The target was the adipose-secreted signaling protein from Hymenoptera.

Target sequence: MGDKEHHVHFSGGSGLTFNNIMIQPQRHGFLDAHLGFLQLHHRYHMEFSIPWNTCIHNENKTKPAAVIEDTGNPNCKIIDFTVEKDDLKLKVELLAYQEFLKEAVRVKCCESGAPLTVTLKARVLGKDKGTPVLKNGVRSIAIEADDDDDLSD

Starting binder sequence: GESSREIFRRLLEQYRPRMSARALELMRREGEKLARQYPNLAEGDVAFEAGVFYMQANQQAEEENQ

In silico complex, binder last:
């Protein structure tokens, strides 16, 4: 029995895995990112890494690897990405506009043309539920005004 | 009505047959943290996080066992 315990976390919180955005493969080219709870009408930036080798076949790349595919979705878009070793690091902007969020972003592998779709999933708590504790890499950057829809009154 | 803690504990029993003792301990701890922070969640909100905790707990327990 190899009884080697080398579980080392660099997180200062309550267990590294549970406070991180969980990336769950669904099928080839499709991943879910589980964001936990967000607050209604907040606009967020979030950063996370996805496995490079799951969606893109070039593991030893020396050239540009991916392009962002614009979905035209004003509530969710990739705002930056970095390709590192075996990972694609994404920065995404997301507006928490409804109770359950299921928003897709897409990149395409330049070498193979293969698309990668990441579906961001979250539950949104109303203003009266307090401030949710956010996953590592998630930050609120703005609160959208509720009365933008009422300006004509 | 059911508190978040009561909902989570009920859901946890549904997951128990598919979990090692270590994974179950990890999931239970995360559920207690959730319930302390959000005592009044709807069942759908608790279930959403429980599913994620389940996957994470199994992964963590497997990593510890290697």

Every structure here, and every gain, loss or lack of change in binding, was a computational estimate rather than a measurement.

The first mutant, Q56R in the binder's third helix, was a poorer predicted binder than the starting design. Gln56 had hydrogen-bonded to the backbone of target Thr17 and packed against Phe18 and Met22. The arginine mutant could not be placed reliably, so any mismatch between this long, charged side chain and that largely nonpolar patch remained an inference.

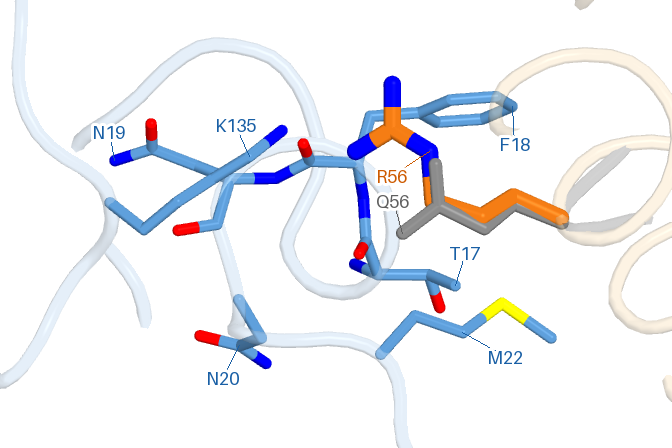
Q56R overlaid on the earlier pose, with the old side chain gray, the new one orange, and target residues including Thr17, Phe18 and Met22 blue. The close-ups each come from a single predicted structure, whose polar contacts are dashed; the text goes by what most predictions agree on, which may be fewer bonds.

Combining E30L in the second helix with F48I and Q56V in the third also weakened predicted binding. Binder Glu30 and Gln56 had both touched target Phe18, while Phe48 had rested on Gly36, Phe100, Ala122 and Arg123. The modelled complex was uncertain, and no single mutation could be blamed.

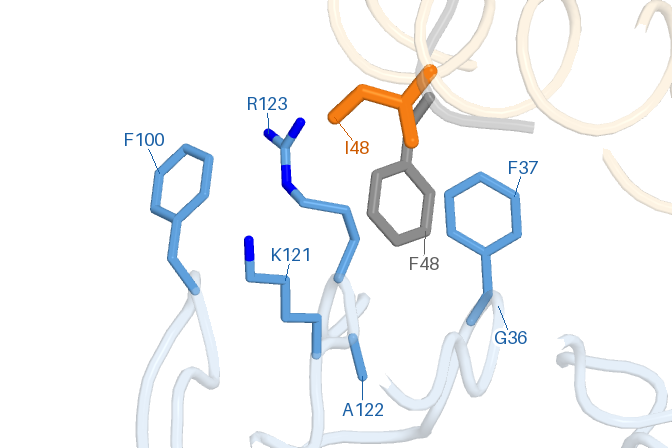
F48I beside target Gly36, Phe100, Ala122 and Arg123.

F48Y alone was predicted to bind far more tightly and became the running best. The ring still packed against target Gly36 and Arg123, and the tyrosine added a hydrogen bond to the backbone of Lys121. Binder Leu34 also gained contact with target Phe37. The site appeared to suit an aromatic ring tipped with a hydroxyl, which can satisfy an exposed backbone group on a strand.

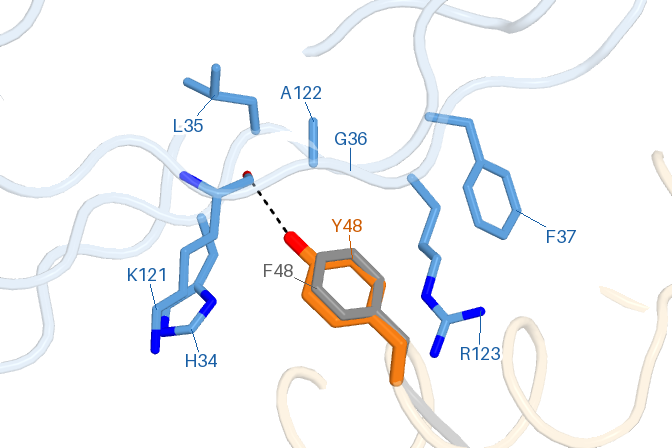
F48Y with target His34, Gly36, Lys121 and Arg123.

Y38F, in the loop after the binder's second helix, gave a much poorer predicted binder. Phenylalanine kept the packing on target Phe37, Leu125 and Pro132 and also touched Lys129 and Thr131, but lost the hydrogen bond to the Val133 backbone. Binder Gln37 left Val133 and bonded to the Thr131 backbone instead. The new contacts evidently could not replace the tyrosine hydroxyl.

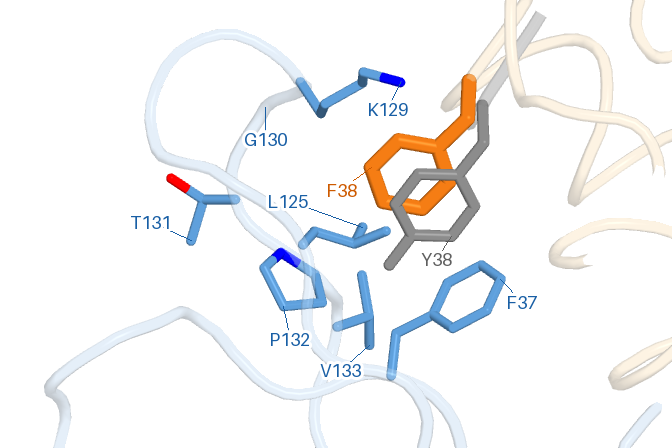
Y38F among target Phe37, Leu125, Pro132 and Val133.

With L41N, in the same loop, predicted binding was much weaker. Leu41 had covered target Phe37 and Leu125, and no dependable binding geometry emerged for its replacement. A polar amide probably made a poor partner for these hydrophobic side chains.

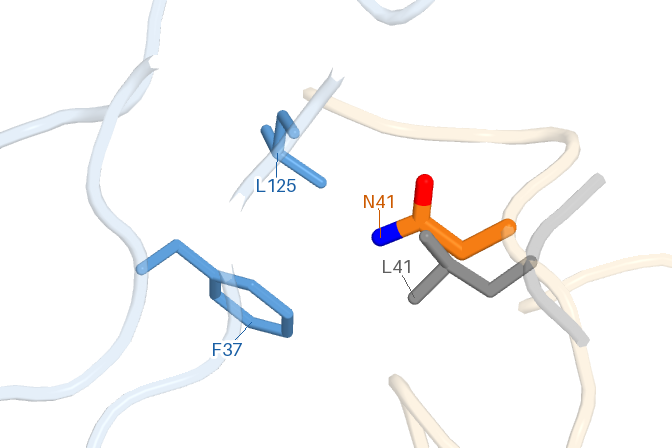
L41N next to target Phe37 and Leu125.

The Q56Y mutant was predicted to bind more weakly than the running best. Tyrosine kept the glutamine's packing on target Phe18 and Met22, and added contact with Thr17, including a hydrogen bond to its backbone. However, binder Val52 lost Met22 and Ala57 lost Phe18, suggesting that the bulky ring gained its contacts at its neighbors' expense.

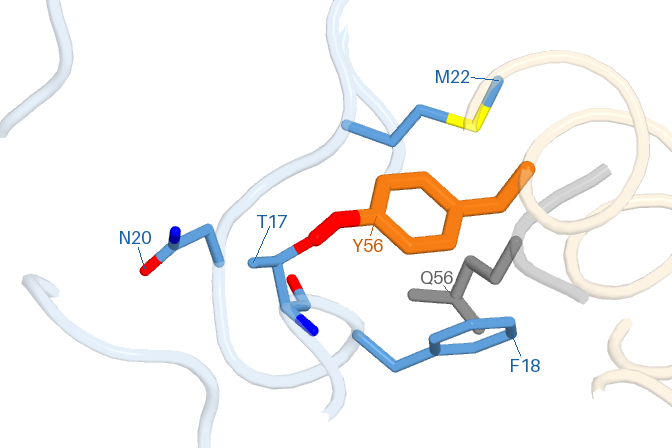
Q56Y against target Thr17, Phe18 and Met22.

Y48Q made the design a far poorer predicted binder. Glutamine touched target Phe100 and Arg123 but lost Gly36 and the Lys121 backbone bond. The binder shifted, breaking the salt bridge from its Asp45 to target Arg123 and taking its Tyr38 off Leu125, although its Gln59 gained a hydrogen bond to target Gln24. A polar tip without the ring seemed insufficient.

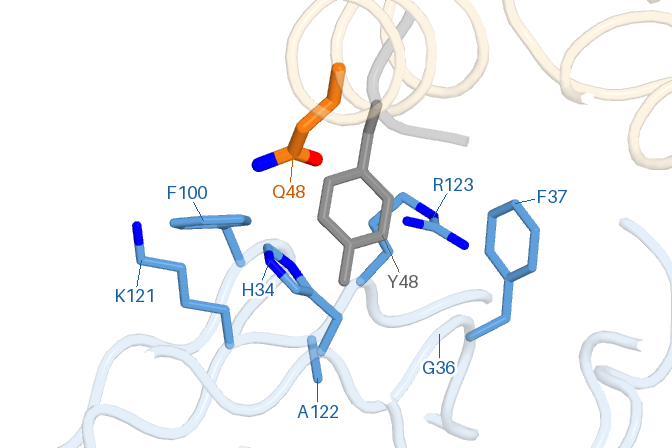
Y48Q near target Gly36, Phe100, Lys121 and Arg123.

Q37K, in the second helix, produced a better predicted binder and was carried forward with F48Y. Lysine packed on target Val133 as glutamine had, and binder Glu49 recovered a salt bridge to target Lys135 that the starting design had made. The lysine had no new partner of its own, so the benefit may have been indirect.

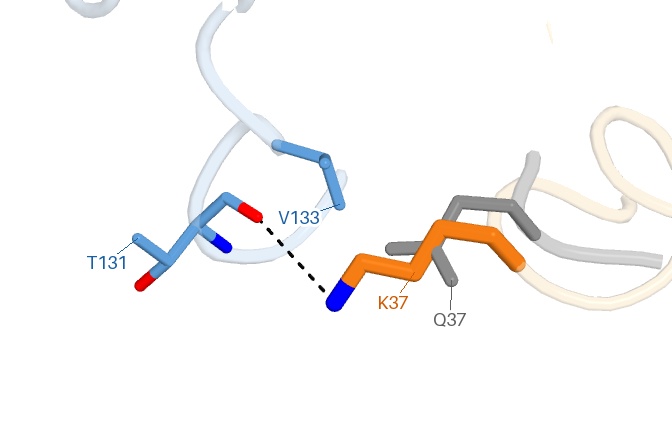
Q37K alongside target Thr131 and Val133.

The L41F mutant was predicted to bind much more weakly, and its position on the target was unresolved. Phenylalanine is hydrophobic like the leucine that had packed on target Phe37 and Leu125, but larger and more rigid. Together with L41N, this suggested that the site required the right shape as well as nonpolar character.

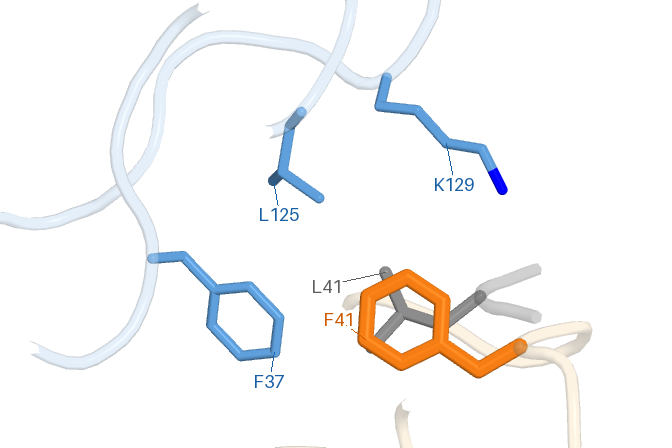
L41F with target Phe37, Leu125 and Lys129.

Making D45E, F53L and Q56S together in the third helix left predicted binding about the same, and the running best stayed. Binder Glu45 traded aspartate's Phe37 contact and Arg123 salt bridge for packing on target Leu125 and a bridge to Lys129, while approaching the like-charged Glu99. Binder Leu53 and Ser56 still touched target Phe18, but positions 52 and 56 both lost Met22. Binder Tyr48 gained a bond to the target's Gly36 backbone. Gains and losses may have cancelled.

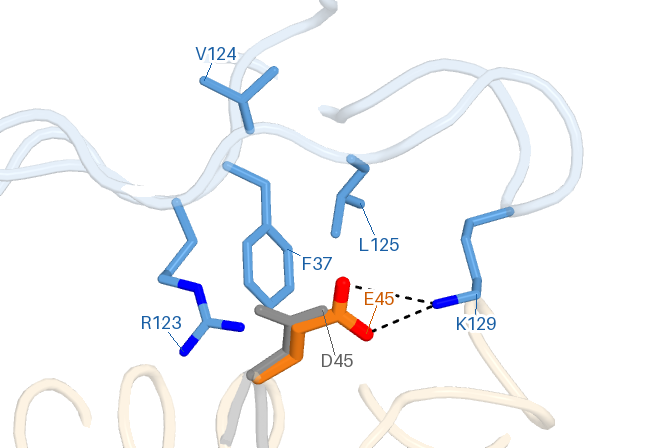
D45E among target Phe37, Arg123, Leu125 and Lys129.

R9E, in the first helix, yielded a far poorer predicted binder. Neither arginine nor glutamate made steady contact with the target there, yet the binder moved and its Glu49 lost the salt bridge to target Lys135. The contacts did not explain why this charge reversal mattered.

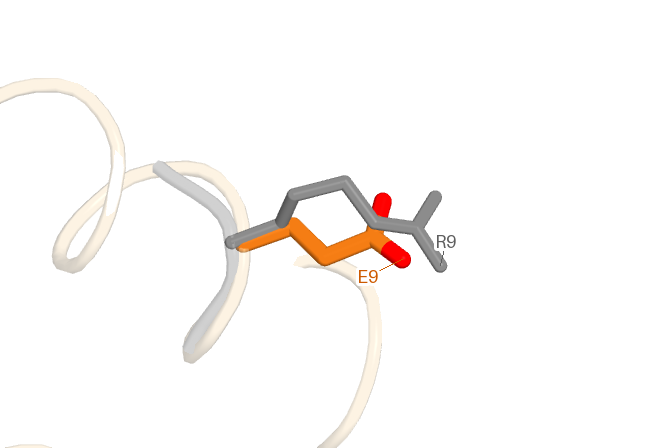
R9E with the old binder overlaid on the new pose and no target residue near enough to draw.

Predicted binding was also much weaker with D45H. Binder Asp45 had packed on target Phe37 and paired with Arg123, whereas the histidine mutant had no trustworthy placement. Losing the negative charge was a plausible cause, since glutamate, which kept it, had been tolerated alongside other mutations.

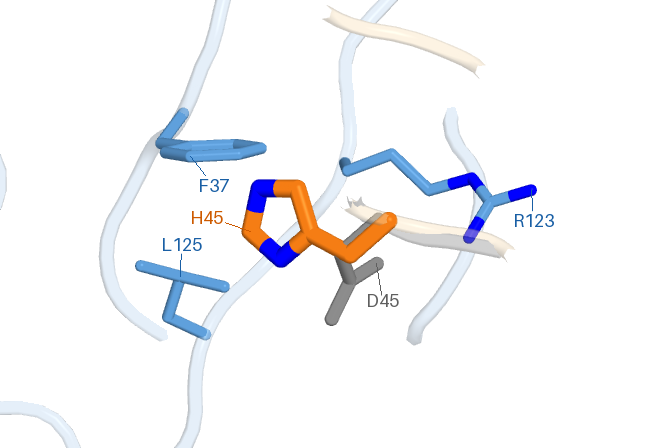
D45H overlaid on the earlier pose, near target Phe37, Arg123 and Leu125.

The triple mutant L26D, Y38L and L41T was a much poorer predicted binder. It put a charge in the second helix where Leu26 had touched target Phe18, removed the loop tyrosine that bonded to the Val133 backbone, and shrank the leucine over Phe37 and Leu125. Any of these could have contributed, and the model settled on no convincing arrangement.

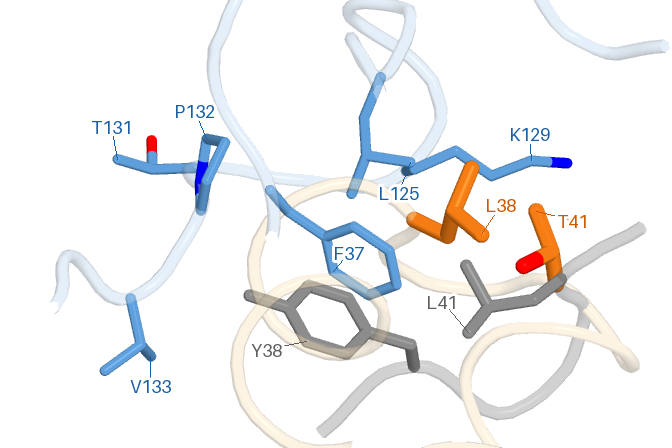
Y38L and L41T overlaid on the earlier pose, with target Phe37, Leu125, Pro132 and Val133.

R9E, L26I and G44E, one in each helix, were together predicted to bind more tightly, and all three joined the running best. Binder Glu9 remained without a steady target contact, and Ile26 touched target Phe18 as leucine had. Binder Gly44 had hydrogen-bonded through its backbone to target Arg123, which Glu44 only grazed. Binder Asp45 gained packing on target Leu125 and Tyr48 on Phe100, while Glu49 lost Lys135, Val52 lost Met22 and Ala57 lost Phe18. No mutation could be credited individually, and the contrast with R9E alone showed how much its effect might depend on context.

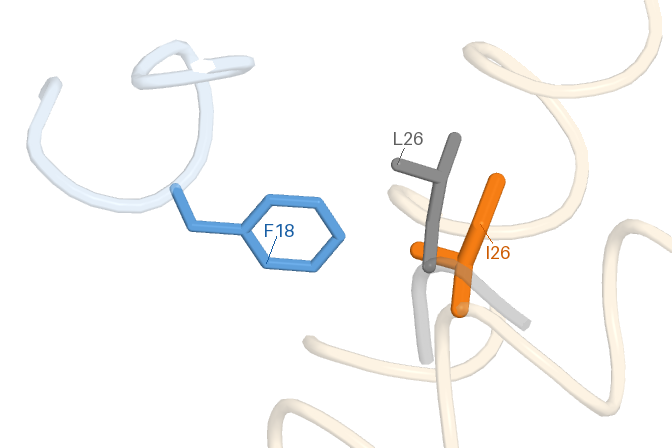
L26I beside target Phe18.

Y38R, E49Q and F53H together were predicted to bind far more weakly. Binder Tyr38 had held target Phe37, Leu125, Pro132 and the Val133 backbone, while in the third helix Glu49 had touched Phe37 and Phe53 had touched Phe18. The mutant's binding mode was too uncertain to interpret, though replacing aromatic rings with more polar groups probably hurt.

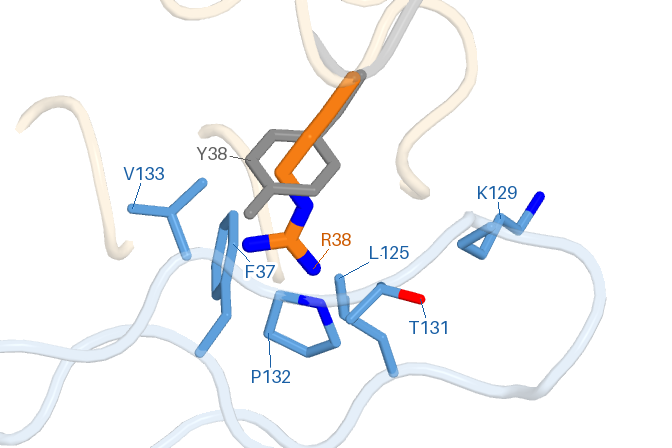
Y38R overlaid on the earlier pose, among target Phe37, Leu125, Pro132 and Val133.

The combination of K37V, Q59V and Q60L was a much poorer predicted binder. Valine at binder position 37 only brushed target Val133, where lysine had packed. Late in the third helix, Val59 lost glutamine's faint contact with target Met22, while Leu60 firmed up a marginal contact with Phe18. The binder shifted, its Lys33 meeting target Leu16 and its Leu34 leaving Phe37. Added hydrophobicity apparently did not compensate, though the mutations' effects could not be separated.

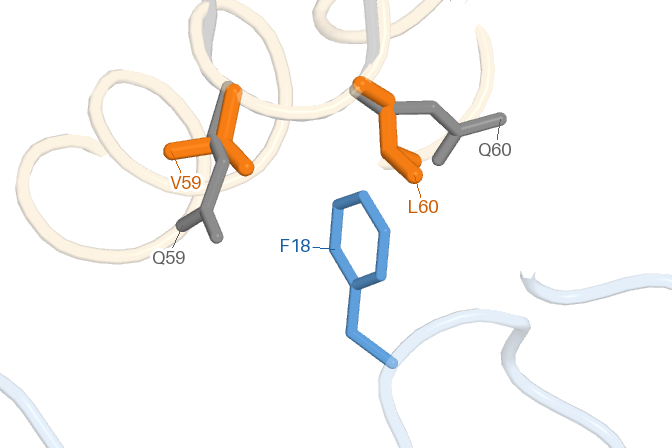
Q60L and Q59V near target Phe18, with the old binder overlaid on the new pose.

The best design overall carried R9E, L26I, Q37K, G44E and F48Y. It was predicted to bind far more tightly than the starting design, with a confidently modelled interface.

Final binder sequence: GESSREIFERLLEQYRPRMSARALEIMRREGEKLARKYPNLAEEDVAYEAGVFYMQANQQAEEENQ

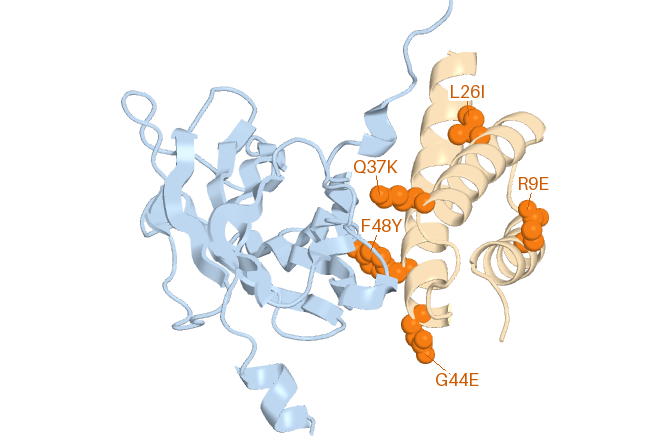
The final complex, with the target pale blue, the binder pale orange and the side chains that differ from the start as orange spheres.

The predictions favored tyrosines at binder positions 38 and 48, each combining ring packing with a hydrogen bond to the target backbone. Tyr38 bonded to target Val133, and Tyr48 to Lys121, as well as to His34 in the final model. Around target Phe37 and Leu125, they favored leucine at binder position 41 and an acid at 45, where aspartate paired with target Arg123. Lysine was preferred at binder position 37, over target Val133. Target Phe18 was covered by binder Ile26, Glu30, Phe53 and Gln56, with glutamine preferred to arginine or tyrosine at 56, while binder Val52 and Met55 extended the interface over target His34, Met22 and Gln24. The predictions disfavored removing either tyrosine's hydroxyl, losing the ring at 48, placing a polar or bulkier residue at 41, putting histidine at 45, and reversing the charge at 9 on its own.